# Reading a nanobody interface on an HxlR-family regulator

A glutamate on one of the target's helices sat in unusual company: the starting nanobody packed against it, hydrogen-bonded to it and held a like charge close by. The target was an HxlR-family transcriptional regulator from Actinomycetes, possibly a single domain of the protein.

Target sequence: MLQNITGRWGVLVLAALADGTCRFSELRRHIDGVSERMLSQTLQNLERDGLVRRNVLTTIPPHVEYSLTGLGSRITEPLLALITLVEESVPEIVAAQTRHDRAG

Starting nanobody: QVQLQESGGGLVQPGGSLRLSCAASGFPFSHYEDNWVRQAPGEGREWVSSIFSDSGRTYYADSVKGRFTIARDNVKNTLYLLMDSLKSDDTAVYYCARTNLILRIFGPNSESWGQGTQVTVSS

Modelled complex:
């Protein structure tokens, strides 16, 4: 379960759905580099874990959307907060790396 | 995919002021770094300023500190660069760029770029 939410595609799917409900094609377009197979597998794993809801709105023509469940939202919030803190701290991290490398 | 469009460039006299805008549209990212980057004729690109989405922290190149201010309006999804005390050295095409902070952790940069807006400072 943790493996499904901390991997590249899991994180990116959760992040995209935190911003709103998406169709499969929208997720595919917004997650650069993901294959249809990897996206489908990632969504299935997250749905099985109870983090993502697959909504079939119509069958003819097919209209399927994905959204976070309540549990999915509760898990995604701290996950993205940690990631964002790290990425927004990159200038400080680089400064620290530079100081360390100069001391060696 | 995020689409970015700059506006507000133009011709201004030395010592003048200008406000650049960058409107963002398309699929939003909640966690990003917005940047202004400029390119003078025959020169490489020069980073100007950054603002982070969550903290709101700002950073400036030494060449523009005290003269330029970066700001973001989250309601309008618009990035601004307020330029005061303009000099001829500020003449360039100004680009906005947005980096997805979540994707950056896992690999290559995922940057979206605008088309640029010309700023010309001359008497």
């Amino acid at each position: 379960m943790l493996q499904n939410i901390t991997g590249r595609w899991g994180v990116l799917v959760l992040a995209a759905l935190a911003d709103g409900t998406c169709r499969f094609s929208e997720l595919r377009r917004h997650i650069d580099g993901v294959s249809e197979r990897m996206l489908s597998q990632t969504l299935q794993n997250l749905e099985r874990d109870g983090l993502v809801r697959r909504n079939v709105l119509t069958t003819i023509p097919p209209h399927v959307e994905y959204s976070l469940t309540g549990l999915g939202s509760r898990i995604t919030e701290p996950l993205l907060a940690l990631i964002t803190l790290v990425e927004e701290s990159v200038p400080e991290i680089v400064a620290a790396q530079t100081r360390h490398d100069r001391a060696g | 995919q995020v689409q970015l469009q700059e506006s507000g460039g133009g011709l201004v006299q030395p010592g003048g002021s200008l406000r650049l805008s960058c409107a963002a549209s398309g699929f939003p990212f909640s966690h990003y770094e917005d940047n202004w980057v400029r390119q003078a004729p025959g020169e490489g690109r020069e980073w100007v300023s950054s603002i982070f989405s969550d903290s709101g922290r700002t950073y400036y190149a030494d060449s523009v500190k005290g003269r330029f201010t970066i700001a973001r309006d989250n309601v309008k999804n618009t990035l601004y660069l307020l330029m005061d005390s303009l000099k001829s050295d500020d003449t360039a095409v100004y680009y906005c760029a947005r980096t997805n902070l979540i994707l950056r952790i896992f690999g290559p940069n995922s940057e979206s770029w605008g088309q640029g807006t010309q700023v010309t400072v001359s008497s």

Residues are numbered sequentially along each chain, not by an antibody scheme. All structures and binding outcomes here were computational estimates, and none was measured.

That glutamate, target Glu88, faced the binder's CDR2 loop. CDR1 reached target Asp19 and Thr84, while CDR3 covered a nonpolar patch including target Val11, Leu12, Leu80 and Ile83. Each mutant introduced swaps into the incumbent, the best binder design up to that point.

## 1. Phe52Tyr and Phe106Gln

The mutant carrying Phe52Tyr and Phe106Gln was predicted to bind worse than the starting design, which stayed the incumbent. Binder Phe52 had rested on target Glu88 and Pro91, and binder Phe106 on target Gly7, Arg8 and Val11. A polar amide may cover that second surface less well than a ring, but the mutant could not be placed reliably, and either swap could have been responsible.

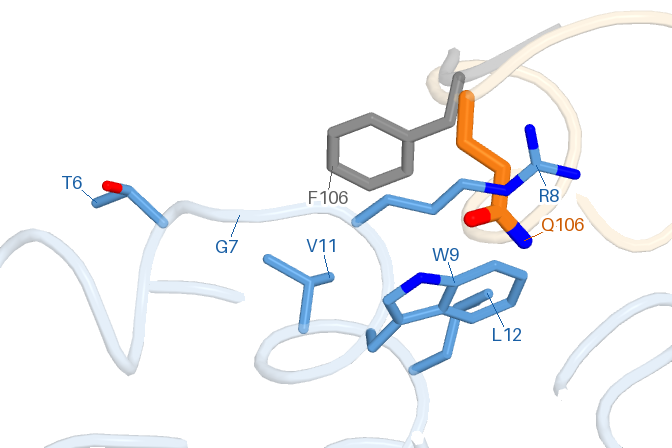
Phe106Gln laid onto the earlier pose near target Arg8, Val11 and Leu12, with the old side chain gray, the new one orange and target residues blue. The close-ups each come from a single predicted structure, whose polar contacts are dashed; the discussion ignores those that don't recur across predictions.

## 2. Ser30Asp and Ser55Arg

Together, Ser30Asp and Ser55Arg were expected to reduce affinity, and both were dropped. Binder Ser30 had hydrogen-bonded to target Asp19, and binder Ser55 to target Glu88. Aspartate might repel Asp19, and arginine might be too bulky despite its complementary charge. No dependable model of the complex emerged to check either idea.

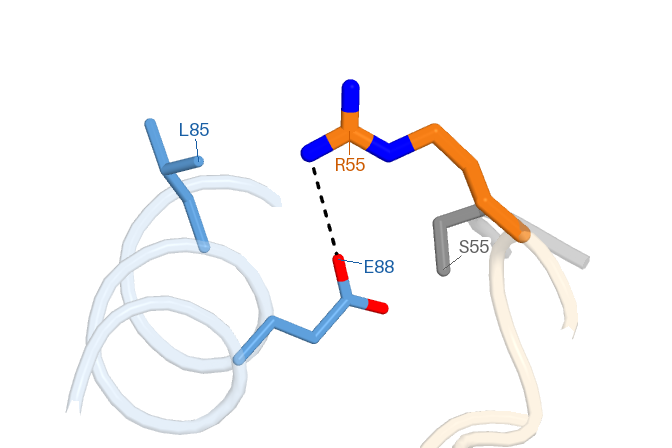
Ser55Arg beside target Leu85 and Glu88.

## 3. His31Leu and Ile102Met

Predicted affinity was lower with His31Leu and Ile102Met, so the incumbent stood. Binder His31 had lain against target Leu80 and hydrogen-bonded to Thr84, while binder Ile102 nestled among target Leu12, Ala15, Leu80 and Ile83. Leucine's side chain cannot make that bond, and methionine is floppier than branched isoleucine. Both were plausible costs, though the new contacts were uncertain.

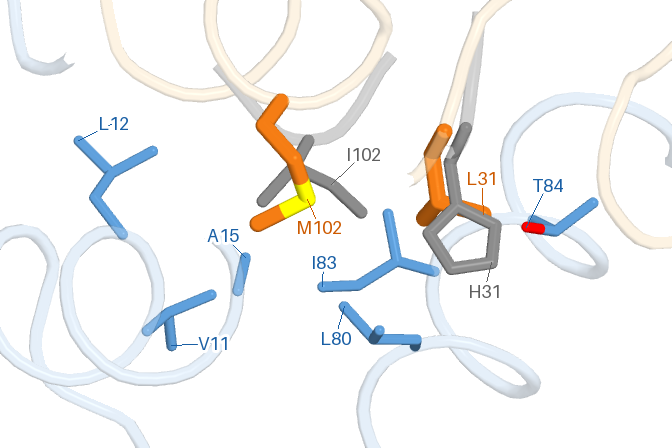
Ile102Met and His31Leu with target Leu12, Ala15, Leu80, Ile83 and Thr84.

## 4. Pro108Trp

Pro108Trp alone made a poorer predicted binder and was set aside. This CDR3 proline had no stable contact with the target, and the mutant's docking was unreliable, so contacts did not explain the result. The large indole may simply have been hard to accommodate.

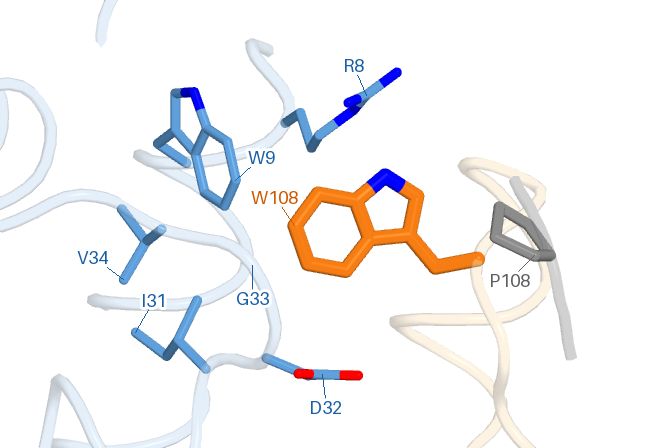
Pro108Trp near target Arg8, Trp9, Ile31 and Asp32.

## 5. Ser55Gly

The single swap Ser55Gly was predicted to weaken binding and was not kept. The binder's serine had held target Glu88 through both backbone and side chain. Glycine removes the hydroxyl and loosens the backbone. Although the resulting arrangement was uncertain, this outcome and mutant 2 suggested that a small hydrogen-bonding side chain suited the position.

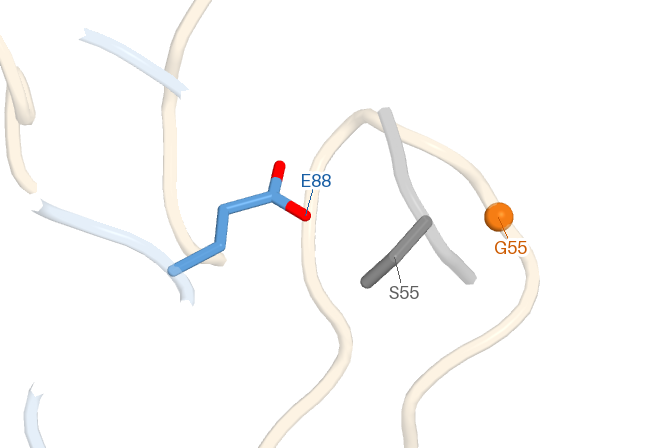
Ser55Gly laid onto the earlier pose beside target Glu88.

## 6. Pro28Arg and Asp54Leu

With Pro28Arg and Asp54Leu, the nanobody was predicted to bind worse, leaving the incumbent unchanged. Binder Pro28 had only grazed target Asp19. Binder Asp54 had leaned on target Thr84 and made a backbone hydrogen bond to Glu88, with the two negative charges close together. Removing that apparent repulsion did not pay off in this pairing, and the model was too uncertain to show why.

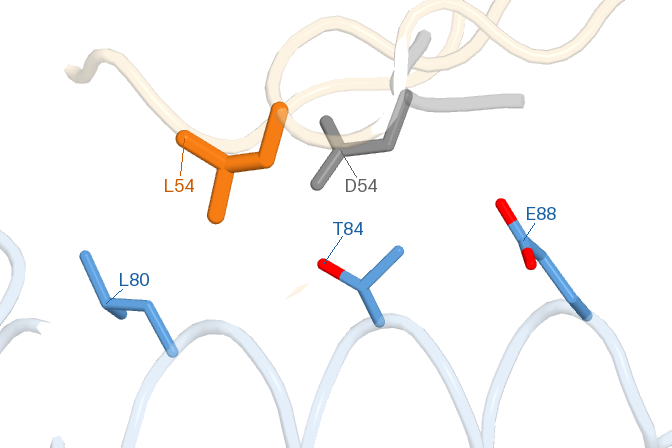
Asp54Leu with target Leu80, Thr84 and Glu88.

## 7. Pro108Gln

Pro108Gln was expected to enhance affinity, and this mutant became the incumbent. Where proline had made no lasting contact, glutamine lay against target Leu12, Ile31 and Asp32 and hydrogen-bonded to the Asp32 backbone. A slender side chain ending in an amide suits an exposed loop backbone, which probably explained the gain.

Other contacts adjusted too. Binder Phe27 traded target His30 for Asp19, and binder Leu103 picked up His30. Binder Ser30 lost a hydrogen bond to target Asp19, and binder Leu101 left target Glu88.

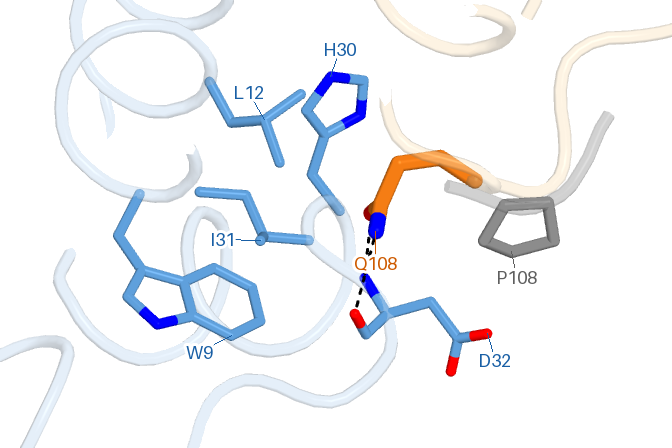
Pro108Gln near target Leu12, Ile31 and Asp32, with the old binder laid onto the new pose.

## 8. Phe52Met and Phe106Pro

Combining Phe52Met with Phe106Pro gave a far poorer predicted binder, which was discarded. The swaps removed one ring from target Glu88 and another from target Arg8, Val11 and Leu12. Proline also restricts the backbone and lacks an amide hydrogen, so it may have distorted CDR3. No trustworthy placement was found, and the two effects could not be separated.

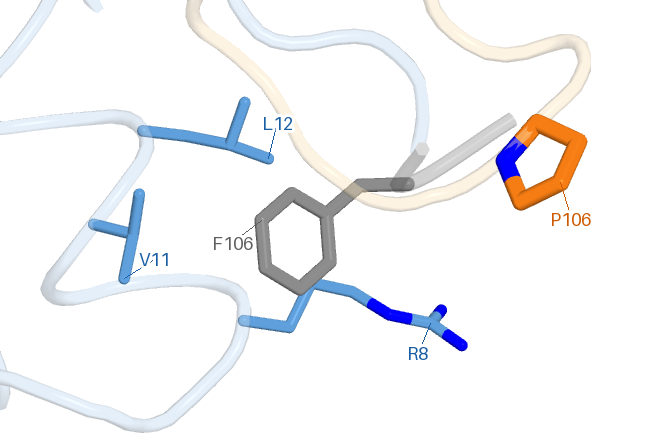
Phe106Pro laid onto the earlier pose against target Arg8, Val11 and Leu12.

## 9. Phe27Ser and Ile105Arg

Phe27Ser with Ile105Arg gave much higher predicted affinity, and both were carried forward. Binder Ser27 only brushed target Asp19, where phenylalanine had packed, while binder Arg105 kept isoleucine's contacts with target Ile83 and Glu87. Elsewhere, binder Leu101 regained target Glu88, binder Phe106 formed a backbone hydrogen bond to target Arg8, and binder Leu103 left target His30.

Arginine's charge may have suited this acidic helix, although it formed no salt bridge in the model. Neither swap was tested alone, so the credit belonged to the pair.

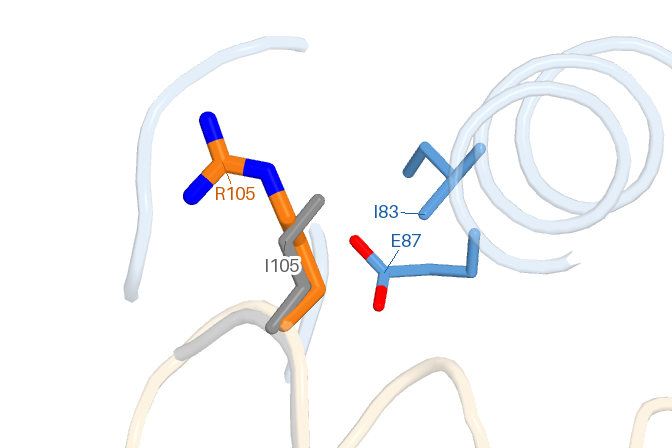
Ile105Arg against target Ile83 and Glu87.

## 10. Phe52Tyr and Asp54Val

The pair Phe52Tyr and Asp54Val was predicted to weaken binding, and the incumbent held. Binder Tyr52 still rested on target Glu88, and binder Val54 kept both the packing on target Thr84 and the backbone bond to Glu88. Farther away, binder Phe106 lost its backbone bond to target Arg8. With the local contacts unchanged, there was no clear explanation for the decline.

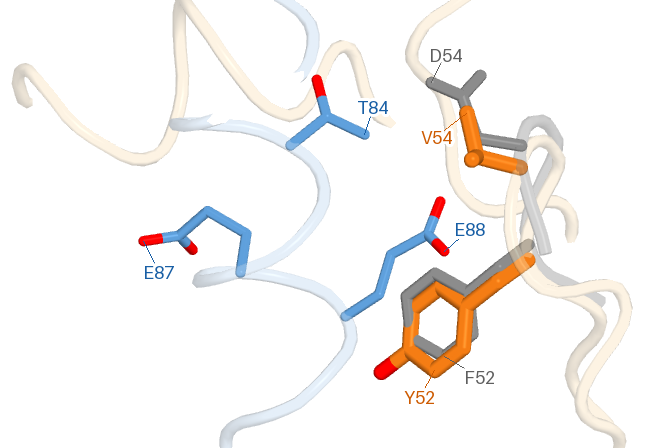
Asp54Val and Phe52Tyr beside target Thr84, Glu87 and Glu88.

## 11. Tyr59Ile and Gln108His

Tyr59Ile plus Gln108His was expected to reduce affinity sharply, and neither was retained. Binder Tyr59 had touched target Pro91 only lightly, whereas binder Gln108 had packed on target Leu12 and bonded to the Asp32 backbone. Histidine's rigid ring may have been unable to reproduce that geometry. The complex was poorly defined, however, and losing the tyrosine could also have mattered.

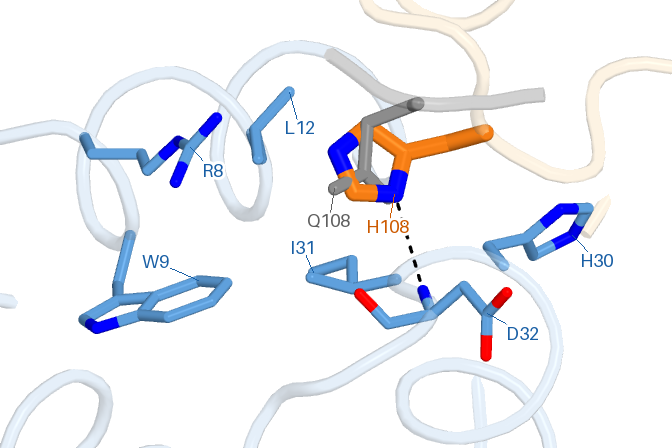
Gln108His among target Leu12, His30, Ile31 and Asp32.

## 12. Tyr32Phe and Asp54Lys

Tyr32Phe and Asp54Lys left predicted affinity about the same, so the incumbent stayed. Binder residue 32 lost its faint contact with target Glu88. Binder Lys54 still met target Thr84 but gave up the backbone bond to Glu88, which also lost contact with binder Leu101. Relief of charge repulsion may have offset those losses. Aspartate was evidently replaceable here.

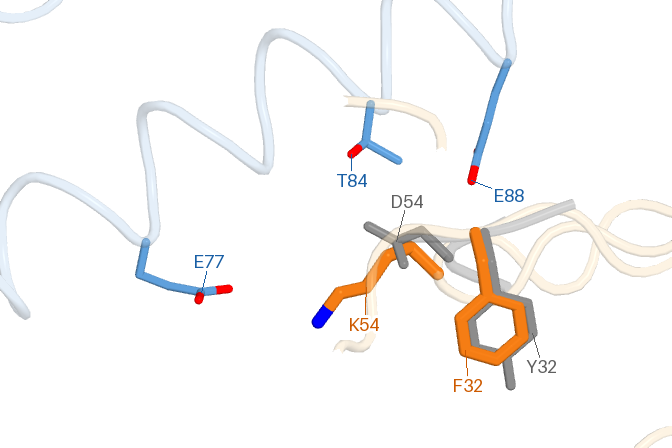
Asp54Lys and Tyr32Phe with target Glu77, Thr84 and Glu88.

## 13. Arg105Ile and Gln108Phe

The mutant with Arg105Ile and Gln108Phe was predicted to bind far worse and was rejected. Binder Ile105 still packed on target Ile83 and Glu87. Binder Phe108 lay against target Arg8, Trp9 and Leu12, but the bond to the Asp32 backbone was gone. Also lost were the contacts that binder Leu101 and Phe106 had gained in mutant 9. The new aromatic packing apparently could not make up for what the pair removed.

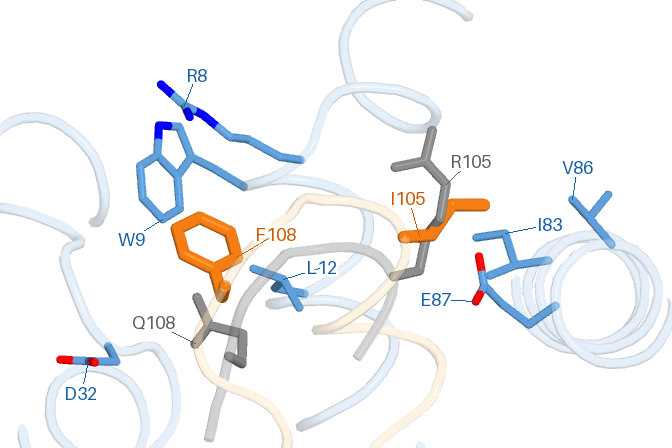
Gln108Phe and Arg105Ile with target Trp9, Leu12, Asp32, Ile83 and Glu87.

## 14. Ser27Trp

Predicted affinity was far lower after Ser27Trp, so serine remained. It had scarcely reached target Asp19, leaving little direct contact to lose. Tryptophan's bulk may have disturbed how this particular design sat on the target, but without a reliable pose the cause stayed open.

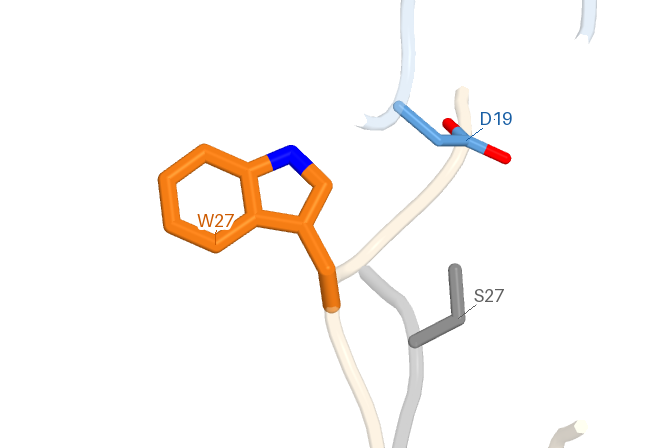
Ser27Trp laid onto the earlier pose near target Asp19.

## 15. Phe52Tyr and Arg105Phe

Phe52Tyr and Arg105Phe together were predicted to strengthen binding, giving a new incumbent. Binder Phe105 kept target Ile83 and Glu87 and also reached Val86, while binder Tyr52 stayed on target Glu88. Broader nonpolar packing was a plausible reason, though neither swap was isolated. Binder Phe106 lost its backbone bond to target Arg8, as in mutant 10, so that bond alone was a poor guide to the outcome.

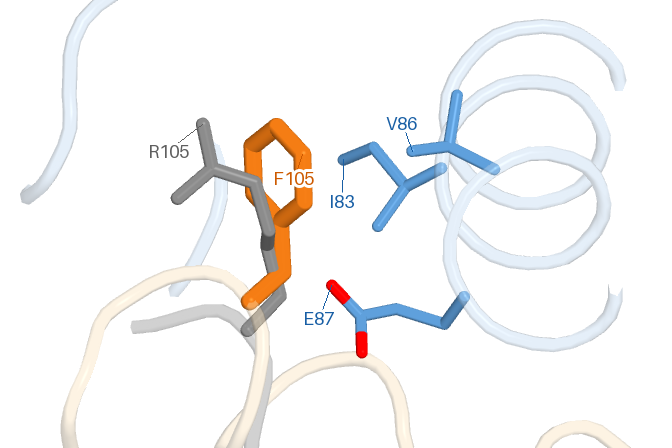
Arg105Phe against target Ile83, Val86 and Glu87.

## 16. Arg104Lys and Gln108Val

Arg104Lys with Gln108Val produced a poorer predicted binder that was not carried forward. Binder Arg104 had made a salt bridge with target Glu87 and a hydrogen bond to its backbone, whereas lysine merely lay against it. Arginine's broad guanidinium can engage both sites more readily than lysine's amine.

Binder Val108 only skimmed target Arg8 and Asp32, without glutamine's hydrogen bond. Binder Phe106 regained its bond to Arg8 but left target Ile83. The polar contacts lost at the swapped positions probably contributed to the decline.

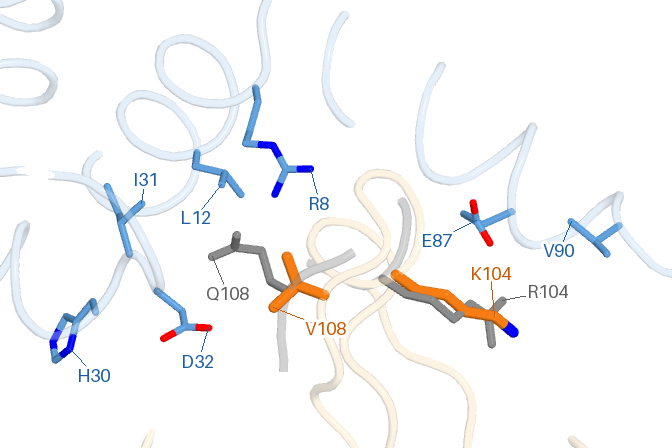
Gln108Val and Arg104Lys with target Arg8, Leu12, Asp32, Glu87 and Val90.

## 17. Tyr52His and Asp54Arg

The swaps Tyr52His and Asp54Arg were expected to reduce affinity greatly, and the incumbent was kept. The nanobody shifted: its His52 hydrogen-bonded to target Thr84, and its Arg54 formed a salt bridge with target Asp19. Binder Pro28 met target His30, and binder Ser30 bonded to Asp19.

In exchange, binder Ser55 lost its backbone bond to target Glu88, binder Arg57 its salt bridge with target Glu92, and binder Tyr59 its packing on target Pro91. The original CDR2 contacts seemed to be worth more than their replacements.

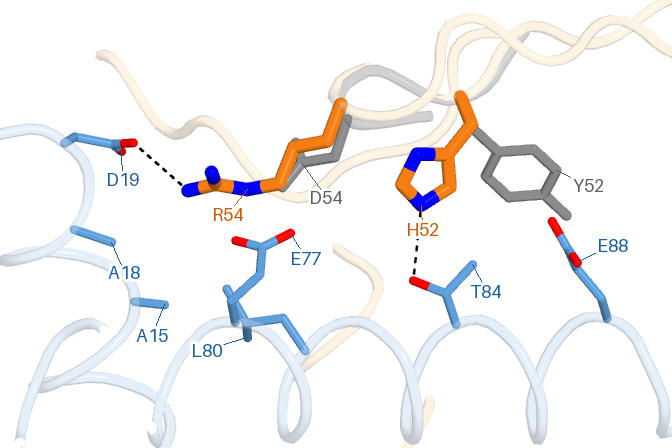
Asp54Arg and Tyr52His near target Asp19, Thr84 and Glu88, with the old binder laid onto the new pose.

## 18. Ser27Trp

On the incumbent carrying Tyr52 and Phe105, Ser27Trp left predicted affinity essentially unchanged and was not adopted. Serine had no persistent contact, while tryptophan lay against target Ala16, Asp19, Cys22 and His30 and hydrogen-bonded to Asp19. The contacts did not explain why this brought no benefit. The contrast with mutant 14 suggested that a swap's effect depended on the surrounding sequence.

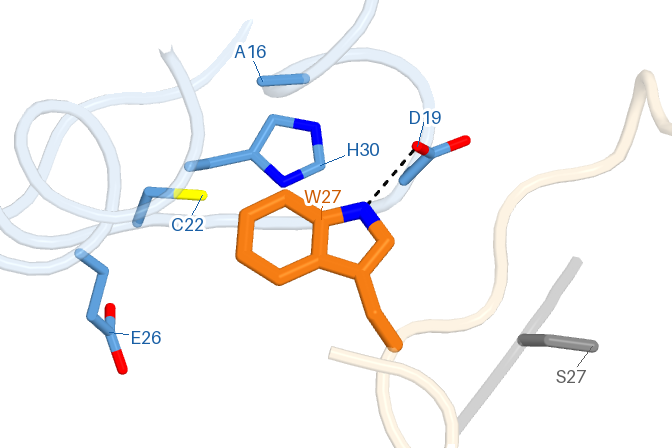
Ser27Trp near target Ala16, Asp19, Cys22 and His30, with the old binder laid onto the new pose.

## 19. Phe105His and Phe106Gln

Phe105His and Phe106Gln were jointly predicted to weaken binding, so both phenylalanines stayed. Binder His105 gained a hydrogen bond to target Glu87 but lost Val86. Binder Gln106 bonded to the backbone of target Arg8 and kept Val11 and Leu12, but no longer packed on Arg8 or Ile83. Polar groups must shed water to enter an interface, and the new bonds may not have repaid that cost and the lost packing.

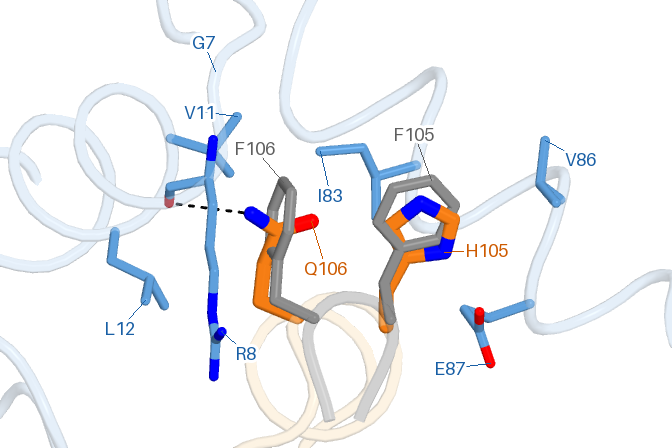
Phe106Gln and Phe105His with target Arg8, Val11, Leu12, Ile83, Val86 and Glu87.

## The overall best and what the target wanted

Mutant 15 was the overall best, a far better predicted binder than the start, with a confidently modelled interface. Its net swaps were Phe27Ser, Phe52Tyr, Ile105Phe and Pro108Gln.

Final nanobody: QVQLQESGGGLVQPGGSLRLSCAASGSPFSHYEDNWVRQAPGEGREWVSSIYSDSGRTYYADSVKGRFTIARDNVKNTLYLLMDSLKSDDTAVYYCARTNLILRFFGQNSESWGQGTQVTVSS

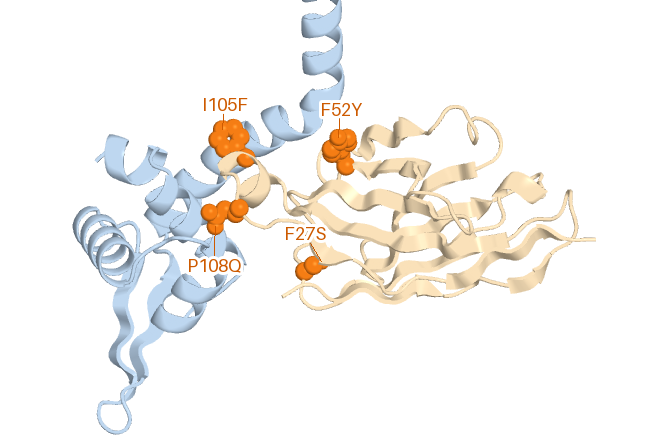
The whole final complex, with the target pale blue, the binder pale orange and side chains that differ from the start as orange spheres.

The predictions favored a nonpolar CDR3 core, with binder Ile102, Phe105 and Phe106 covering target Val11, Leu12, Leu80, Ile83 and Val86. Position 105 also accommodated arginine, whereas every pair that replaced Phe106 fared worse. Around this core they favored well-placed polar groups: binder Gln108 on the backbone of target Asp32, binder Arg104 on target Glu87, and binder His31 on target Thr84.

In CDR2, the favored arrangement put a small hydroxyl at binder position 55 and a phenylalanine or tyrosine at 52 against target Glu88, with binder Arg57 and Tyr59 reaching target Glu92 and Pro91. Support was clearest for binder Gln108 and Ser55, since single swaps tested them.

The predictions argued against glycine at binder position 55 and, mostly through paired swaps, against rings or valine at 108, leucine or valine at 54, and changes that pulled CDR2 off its acidic partners. Extra bulk at binder position 27 offered no predicted advantage, even when it added contacts.